The starting design is a helical minibinder of 74 residues that lays its second and third helices against a bacterial BON domain-containing protein. Every structure and every shift in binding described here is a computational prediction, not an experimental observation.

Target sequence: MDQKENQTDLKITQQIRQSVMADGSLSFTAKNVKIITAGGKVTLRGPVKTDAERSAIEAAARKVAGVSQVDNQIEVKK

Starting binder sequence: SAEEILMKLSEEQFNYLLRSYKEFRRAAKAEGISREEMEEHFQEFILDELDGQVDEEEAYEIVEYFEKIVKKEQ

Predicted structure:
Amino acid sequence: MDQKENQTDLKITQQIRQSVMADGSLSFTAKNVKIITAGGKVTLRGPVKTDAERSAIEAAARKVAGVSQVDNQIEVKK
Amino acid sequence: SAEEILMKLSEEQFNYLLRSYKEFRRAAKAEGISREEMEEHFQEFILDELDGQVDEEEAYEIVEYFEKIVKKEQ
Repeated sequence: MDQKENQTDLKITQQIRQSVMADGSLSFTAKNVKIITAGGKVTLRGPVKTDAERSAIEAAARKVAGVSQVDNQIEVKK
Repeated sequence: SAEEILMKLSEEQFNYLLRSYKEFRRAAKAEGISREEMEEHFQEFILDELDGQVDEEEAYEIVEYFEKIVKKEQ
């Protein structure tokens, strides 16, 4: 039971990462954001350059099936 | 030695990391970040994603192996 949820969390993380990596509008700094998924809750950490990048990464996370919550801890660093 | 480390990864882990490396490389090139700096960041990415399965030297060897793959693909 619980082990299947952990594998699902890994798949969620991978899908978010691929979406972020594929987004040509995101800077290298934004692509280095840390993505942590546990029990369908996604935590996003790290610096980005703009509010638009922070929002784009959150949107990418929310679109992945199985994501129930997004805790966006990304900081915008000018 | 890189081949022995890579044999310990599942096929899913290997494919995920290789895809991620290709995207890191592309993004860094677009921003003018040196390959060396990009590879250092990706080593940290590997350490985080594999959650202690590999150490820093092993992460370095994985990156070197991925770079060889990408160069052969052009």

The target's Phe28 sits among binder residues Phe24, Ala27, Ala28 and Glu31 of helix 2, Ile33 of the following loop, and Met38 and His41 of helix 3. Binder Tyr16 and Phe45 rest against target Arg17. Salt bridges join binder Glu31 to target Lys49, and binder Asp48 to target Lys34. Each design below is made from the parent sequence, meaning the best one so far.

The first design carries A27E in helix 2, where the alanine lies against target Phe28 and Lys31. This change is predicted to weaken binding, and it is dropped. The variant cannot be placed reliably on the target, so there are no new contacts to read. Glutamate might seem a natural partner for the lysine, but a long, charged side chain may fit poorly so near an aromatic ring.

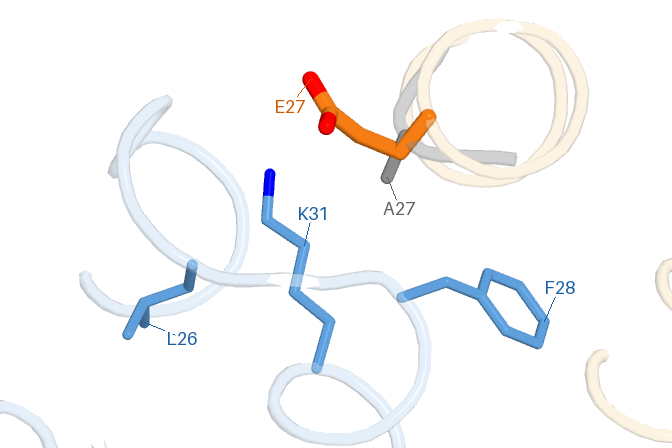
A27E beside target Leu26, Phe28 and Lys31, with the old side chain in gray, the new one in orange and target residues in blue. Here and below, any dashes link polar atoms that lie close in one sampled model; the text counts only contacts that most of the models share.

S20L replaces a helix 2 serine that has no lasting contact with the target. Predicted binding improves over the parent sequence, and the change is kept. Leu20 lies against target Arg17, Gln18 and Met21, while binder Glu12 gains a salt bridge to target Lys11. Leucine probably covers nonpolar surface that serine cannot reach, including the carbon stems of the arginine and glutamine.

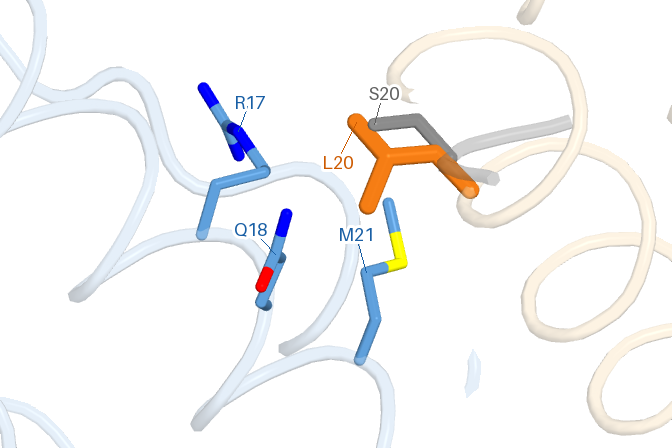
S20L with target Arg17, Gln18 and Met21.

F45Y/D48A/E49A alters helix 3, where Phe45 leans on target Arg17, Asp48 pairs with target Lys34, and Glu49 grazes target Thr13 and Arg17. For this variant, computed binding strength shrinks sharply, and the parent sequence stands. No dependable bound arrangement emerges. Removing acids near basic target residues could be costly, as could burying a new hydroxyl, but these effects cannot be separated.

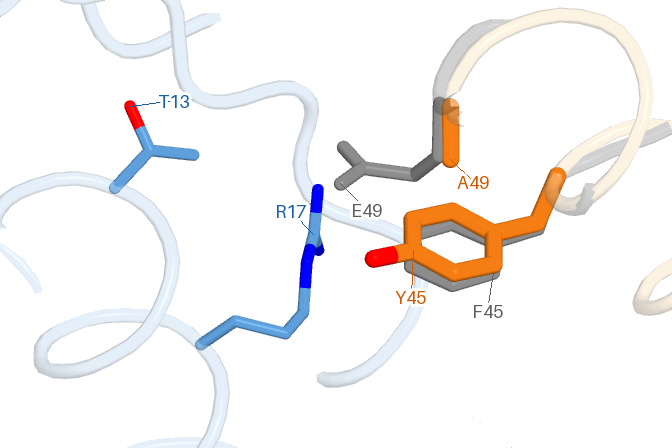
F45Y and E49A, laid onto the earlier design's pose, with target Thr13 and Arg17.

A28F puts an aromatic ring on helix 2 in place of an alanine that touches the target's Phe28. The change weakens modelled binding and is set aside. The binder's placement becomes uncertain. Aromatic rings often pack well together, but here the alanine's methyl group may already be a close match for the space available.

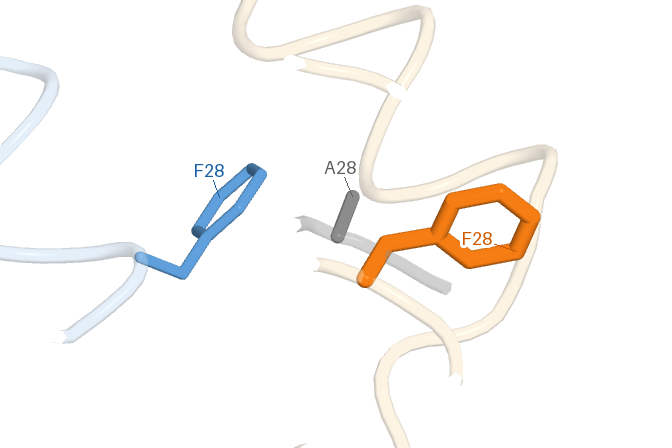
The binder's A28F next to the target's Phe28.

Y16R changes a helix 2 tyrosine that, in the current parent sequence, contacts target Gln14 and Gln18. Binding is predicted to improve, so Arg16 is carried forward with Leu20. The arginine touches Gln18, and the binder shifts on the target. Binder Leu20 leaves target Arg17 and Gln18 and reaches Ala22, binder Glu23 forms a salt bridge with target Lys31, and binder Glu12 loses its own with target Lys11. The gain may owe more to this new seating than to anything arginine does locally.

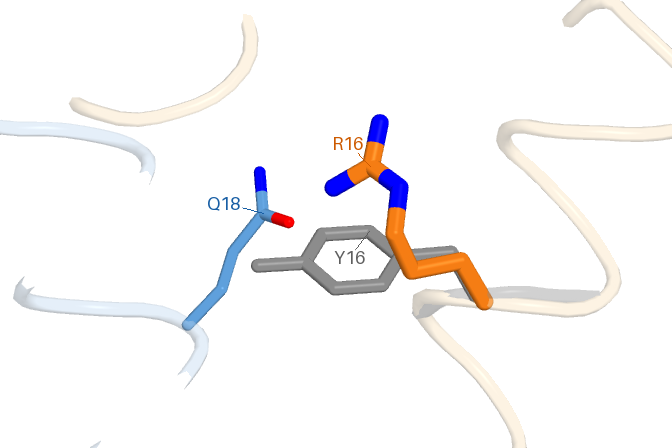
Y16R with target Gln18, the old binder laid onto the new pose.

D48N/E49D neutralizes one helix 3 acid and shortens the next. In the shifted pose, Asp48 only brushes target Gln14 and Arg17, whereas Glu49 lies against target Gln14 and Gln18, with a backbone hydrogen bond to the former and a hydrogen bond to the latter. The expected strength of binding falls, and neither change is kept. Asp49 retains the hydrogen bonds but loses the packing, and Asn48 adds a backbone hydrogen bond to Gln14. Either the lost packing or the lost charge could be responsible.

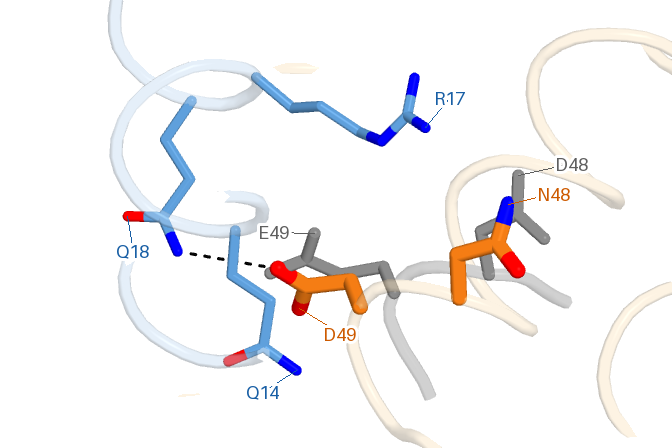
D48N/E49D with target Gln14, Arg17 and Gln18.

A28G removes the methyl group that binder Ala28 presents to the target's Phe28. This is predicted to weaken binding greatly, so alanine stays. The model finds no convincing complex. Glycine probably leaves a gap and makes helix 2 less stable. With both a larger and a smaller residue faring worse, this position appears to demand a close fit.

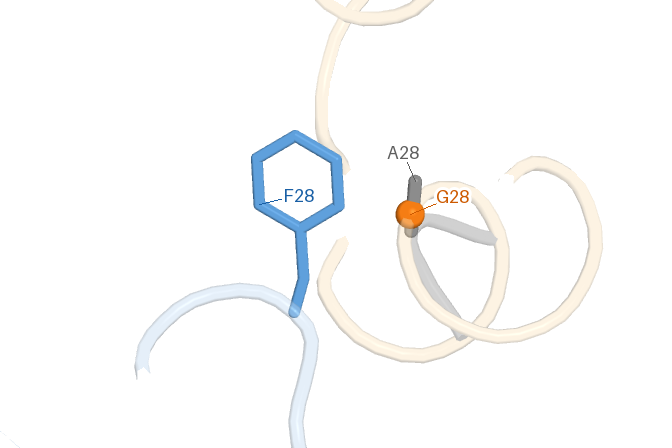
The binder's A28G next to the target's Phe28.

E4S lies in helix 1, at a glutamate that makes no persistent contact with the target. Computed binding holds steady versus the parent sequence, which is retained. The serine does not engage the target either, as is reasonable for a position away from the interface.

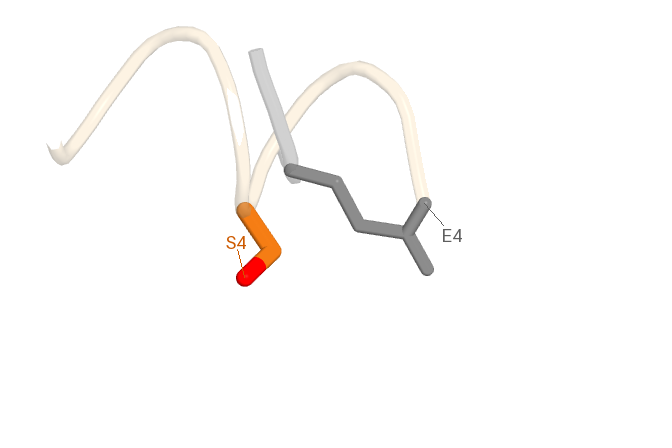
E4S, with no target residue close enough to be drawn.

E49A trims the helix 3 glutamate that packs against and hydrogen-bonds to target Gln14 and Gln18. For this variant, predicted binding strength persists at about the same level, and the change is not adopted. Ala49 keeps only the backbone hydrogen bond to Gln14. The glutamate side chain thus seems to add little in this pose, perhaps because its polar contacts merely replace those with water. That also makes lost packing alone a doubtful explanation for D48N/E49D.

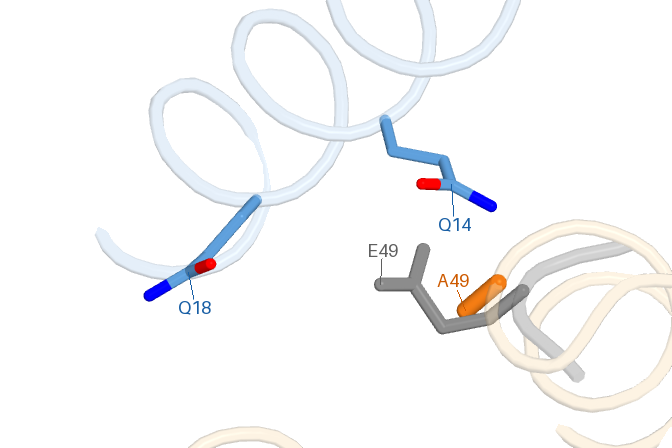
E49A with target Gln14 and Gln18.

R16Y/H41K/F45I restores the helix 2 tyrosine and alters helix 3. Beforehand, Arg16 touches target Gln18, His41 touches target Phe28 and Asn32, and Phe45 touches target Arg17 and Met21. Together the changes strengthen predicted binding, and all enter the parent sequence. The binder shifts again: Tyr16 meets target Gln14, Arg17 and Gln18, Lys41 keeps the histidine's partners, and Ile45 meets target Asn32. Binder Leu20 trades target Ala22 for Arg17 and Gln18, while binder Glu23 leaves target Lys31 for Met21. No single change can take the credit, and since arginine earlier outdid tyrosine, the preference at position 16 may depend on its surroundings.

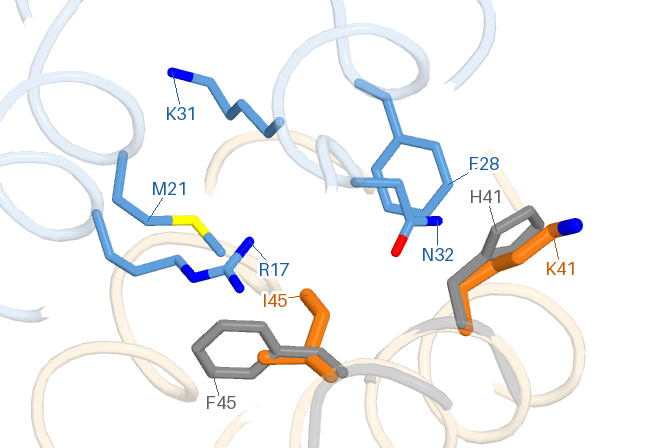
H41K and F45I with target Arg17, Met21, Phe28, Lys31 and Asn32, the old binder laid onto the new pose.

E23I swaps the helix 2 glutamate now resting on target Met21 for a branched, nonpolar residue. Modelled binding stays level with the parent sequence, so the glutamate remains. Ile23 touches the same methionine and gains no other partner, which suggests that hydrophobicity alone offers little here.

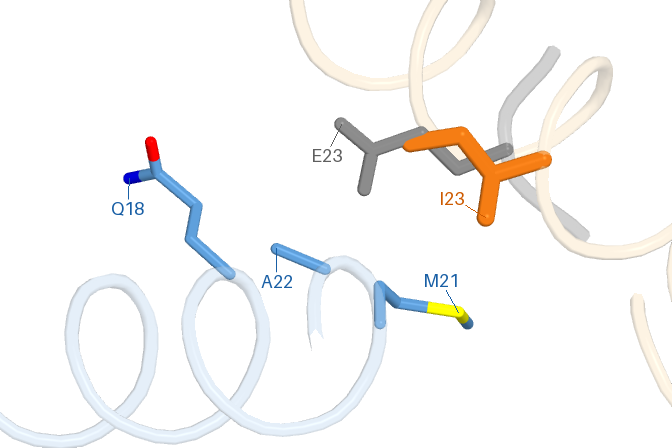
E23I with target Gln18, Met21 and Ala22.

E23H places an imidazole ring at the same site, where the glutamate contacts target Met21. The predicted strength of binding grows, and His23 is carried forward. It touches target Ala22 as well as Met21, although binder Tyr16 loses contact with target Gln18. The flat ring may cover this part of the target helix better than either glutamate or isoleucine.

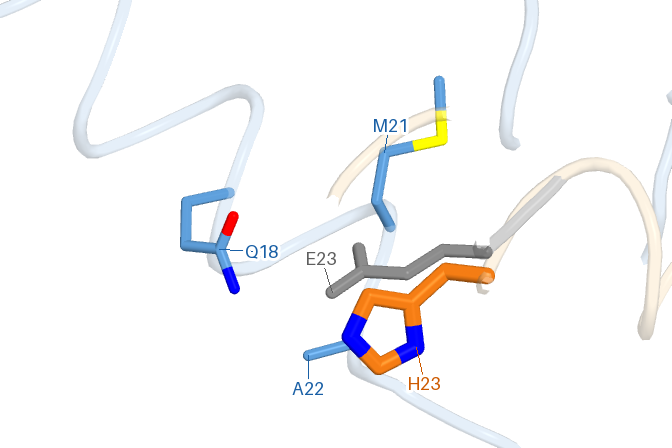
E23H with target Gln18, Met21 and Ala22.

Y16W/A27G/E49R spans both interface helices. In the parent sequence, Tyr16 lies on target Gln14, Ala27 lies on target Lys31, and Glu49 now forms a salt bridge with target Arg17. The combination severely weakens computed binding and is discarded. No trustworthy pose is available to explain why. Arginine at position 49 would plausibly repel Arg17, and glycine could loosen helix 2, but this design isolates none of its changes.

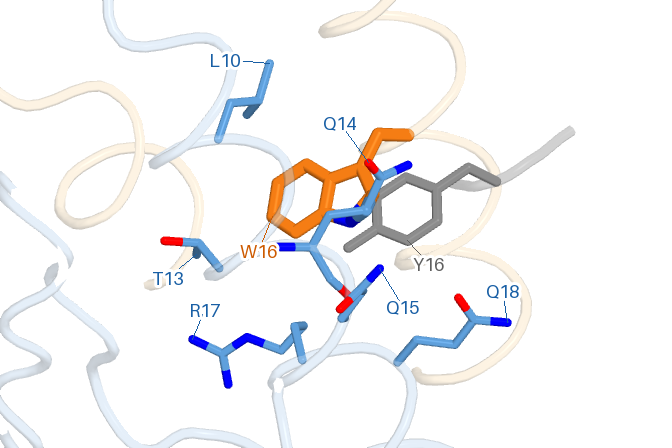
Y16W with target Leu10, Thr13, Gln14, Gln15, Arg17 and Gln18.

In L20N/A27L/E44V, the residues replaced are Leu20, which covers target Arg17, Gln18 and Met21, Ala27, which touches target Lys31, and Glu44 of helix 3, which skims target Lys34. Predicted binding deteriorates greatly, and the parent sequence is unchanged. The binder has no well-defined position on the target. Asparagine may forfeit the leucine's nonpolar packing, and a bulkier residue 27 may crowd the interface, though the valine could also contribute.

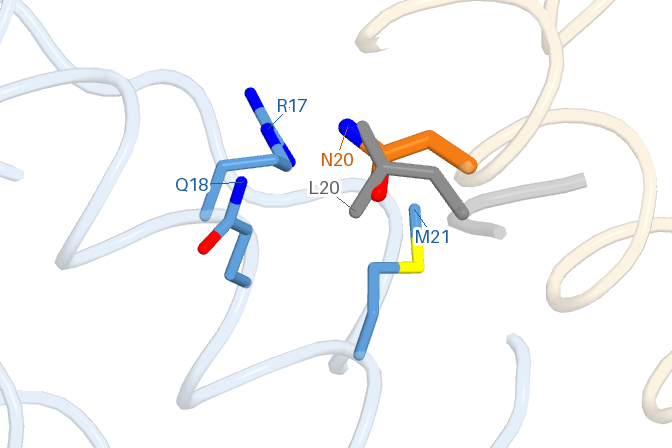
L20N with target Arg17, Gln18 and Met21.

E49D/D51P shortens the acid paired with target Arg17 and replaces a loop aspartate that has no regular target partner. For this variant, expected binding strength rises, and both changes are kept. Asp49 preserves the salt bridge and also touches target Thr13, Pro51 rests on target Leu10, and binder Phe42 gains contact with target Met21. Proline may both add nonpolar contact and stiffen the loop. E49D also appeared in a design that fared worse, with another companion change and another pose, so its own contribution is unresolved.

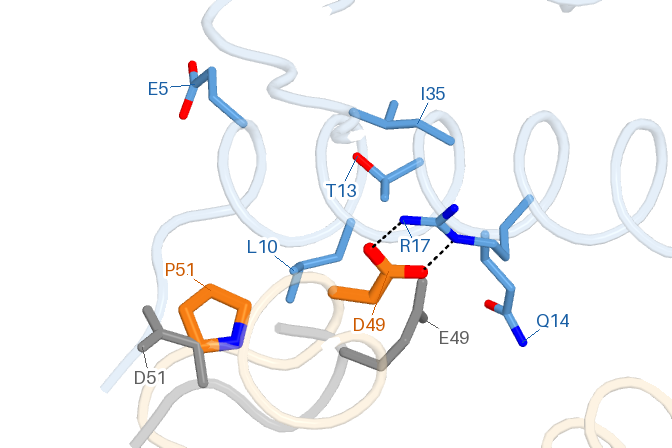
E49D/D51P with target Glu5, Leu10, Thr13, Gln14, Arg17 and Ile35.

Y16W, now on its own, enlarges the tyrosine that lies against target Gln14 and hydrogen-bonds to its backbone. It leaves predicted binding about as it is, and tyrosine is retained. Trp16 loses the hydrogen bond but touches both Gln14 and Arg17 of the target, perhaps an even trade. This points toward A27G or E49R as the trouble in Y16W/A27G/E49R, although the parent sequence has since changed.

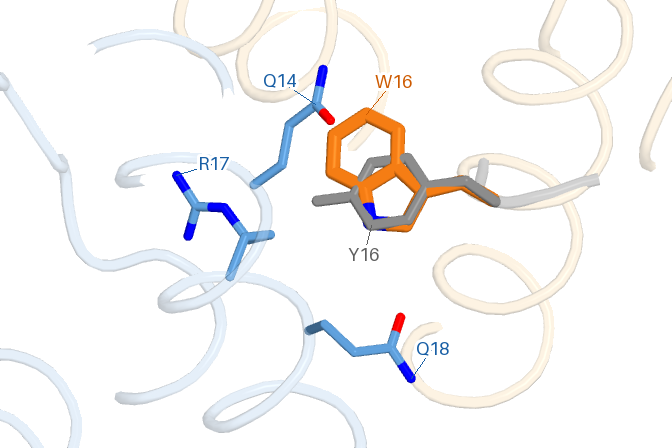
Y16W with target Gln14, Arg17 and Gln18.

A30R/I33V changes a helix 2 alanine with no stable target contact and the loop isoleucine that borders target Phe28. Computed binding holds steady versus the parent sequence, and neither change is taken up. Arg30 hydrogen-bonds to the backbone of target Leu26, and Val33 still reaches Phe28. Both changes may be neutral, or a small gain may offset a small loss.

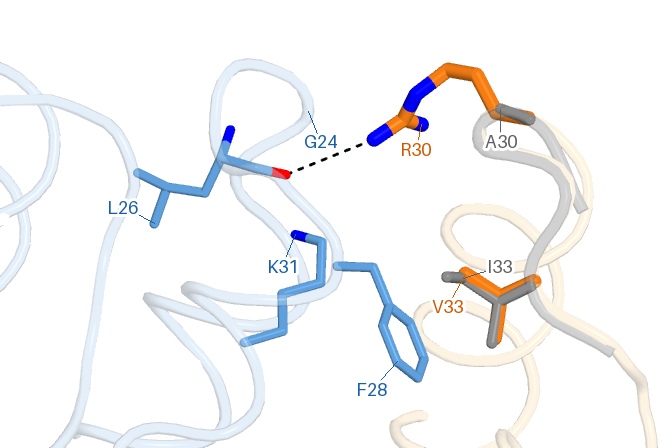
A30R/I33V with target Gly24, Leu26, Phe28 and Lys31.

A30R alone replaces that same unengaged alanine while leaving Ile33 in place. Modelled binding strength remains much the same, so the parent sequence stands. Here Arg30 makes only glancing contact with target Gly24, Leu26 and Lys31. A flexible side chain at the rim probably contributes little, and the comparison suggests that valine at position 33 is tolerated too.

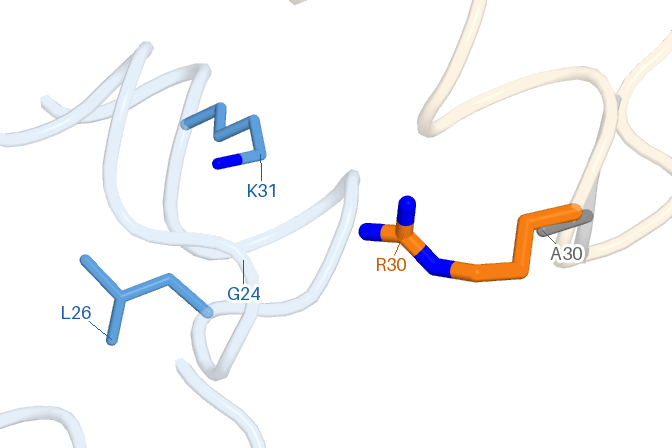
A30R with target Gly24, Leu26 and Lys31.

The best design overall is S20L/E23H/H41K/F45I/E49D/D51P, with position 16 back at its original tyrosine. It is predicted to bind far better than the starting design, and its interface is modelled with confidence.

Final binder sequence: SAEEILMKLSEEQFNYLLRLYKHFRRAAKAEGISREEMEEKFQEIILDDLPGQVDEEEAYEIVEYFEKIVKKEQ

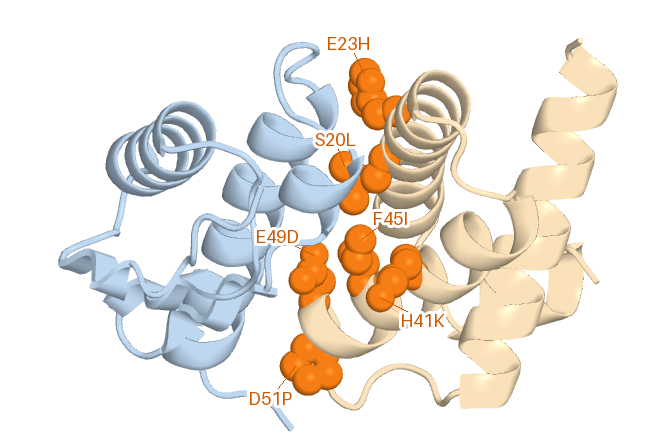
The whole final complex, with the target in pale blue, the binder in pale orange and side chains that differ from the start as orange spheres.

Against this target, the predictions favor a snug pocket around its Phe28, built from binder Phe24, Ala28, Glu31, Ile33, Met38 and Lys41, with Glu31 also pairing with target Lys49. Alanine is preferred at binder position 28 and at neighboring position 27, while position 33 seems to accept isoleucine or valine. Binder Phe24, Glu31 and Met38 are never varied, so the case for them rests on contacts alone.

The predictions also favor covering the target helix from Leu10 to Ala22. The clearest evidence is for a nonpolar leucine at binder position 20 and a histidine at 23, both beside target Met21. Binder Lys41, Ile45, Asp49 and Pro51 are supported only in combinations, with the isoleucine and the acid meeting target Arg17 and the proline reaching target Leu10. In the final pose, position 16 accepts tyrosine or tryptophan. The changes to avoid are glycine or a bulky ring at binder position 28 and glutamate at 27, and, less certainly, other replacements at 27, a polar residue at 20, or a positive charge at 49 facing the target's Arg17.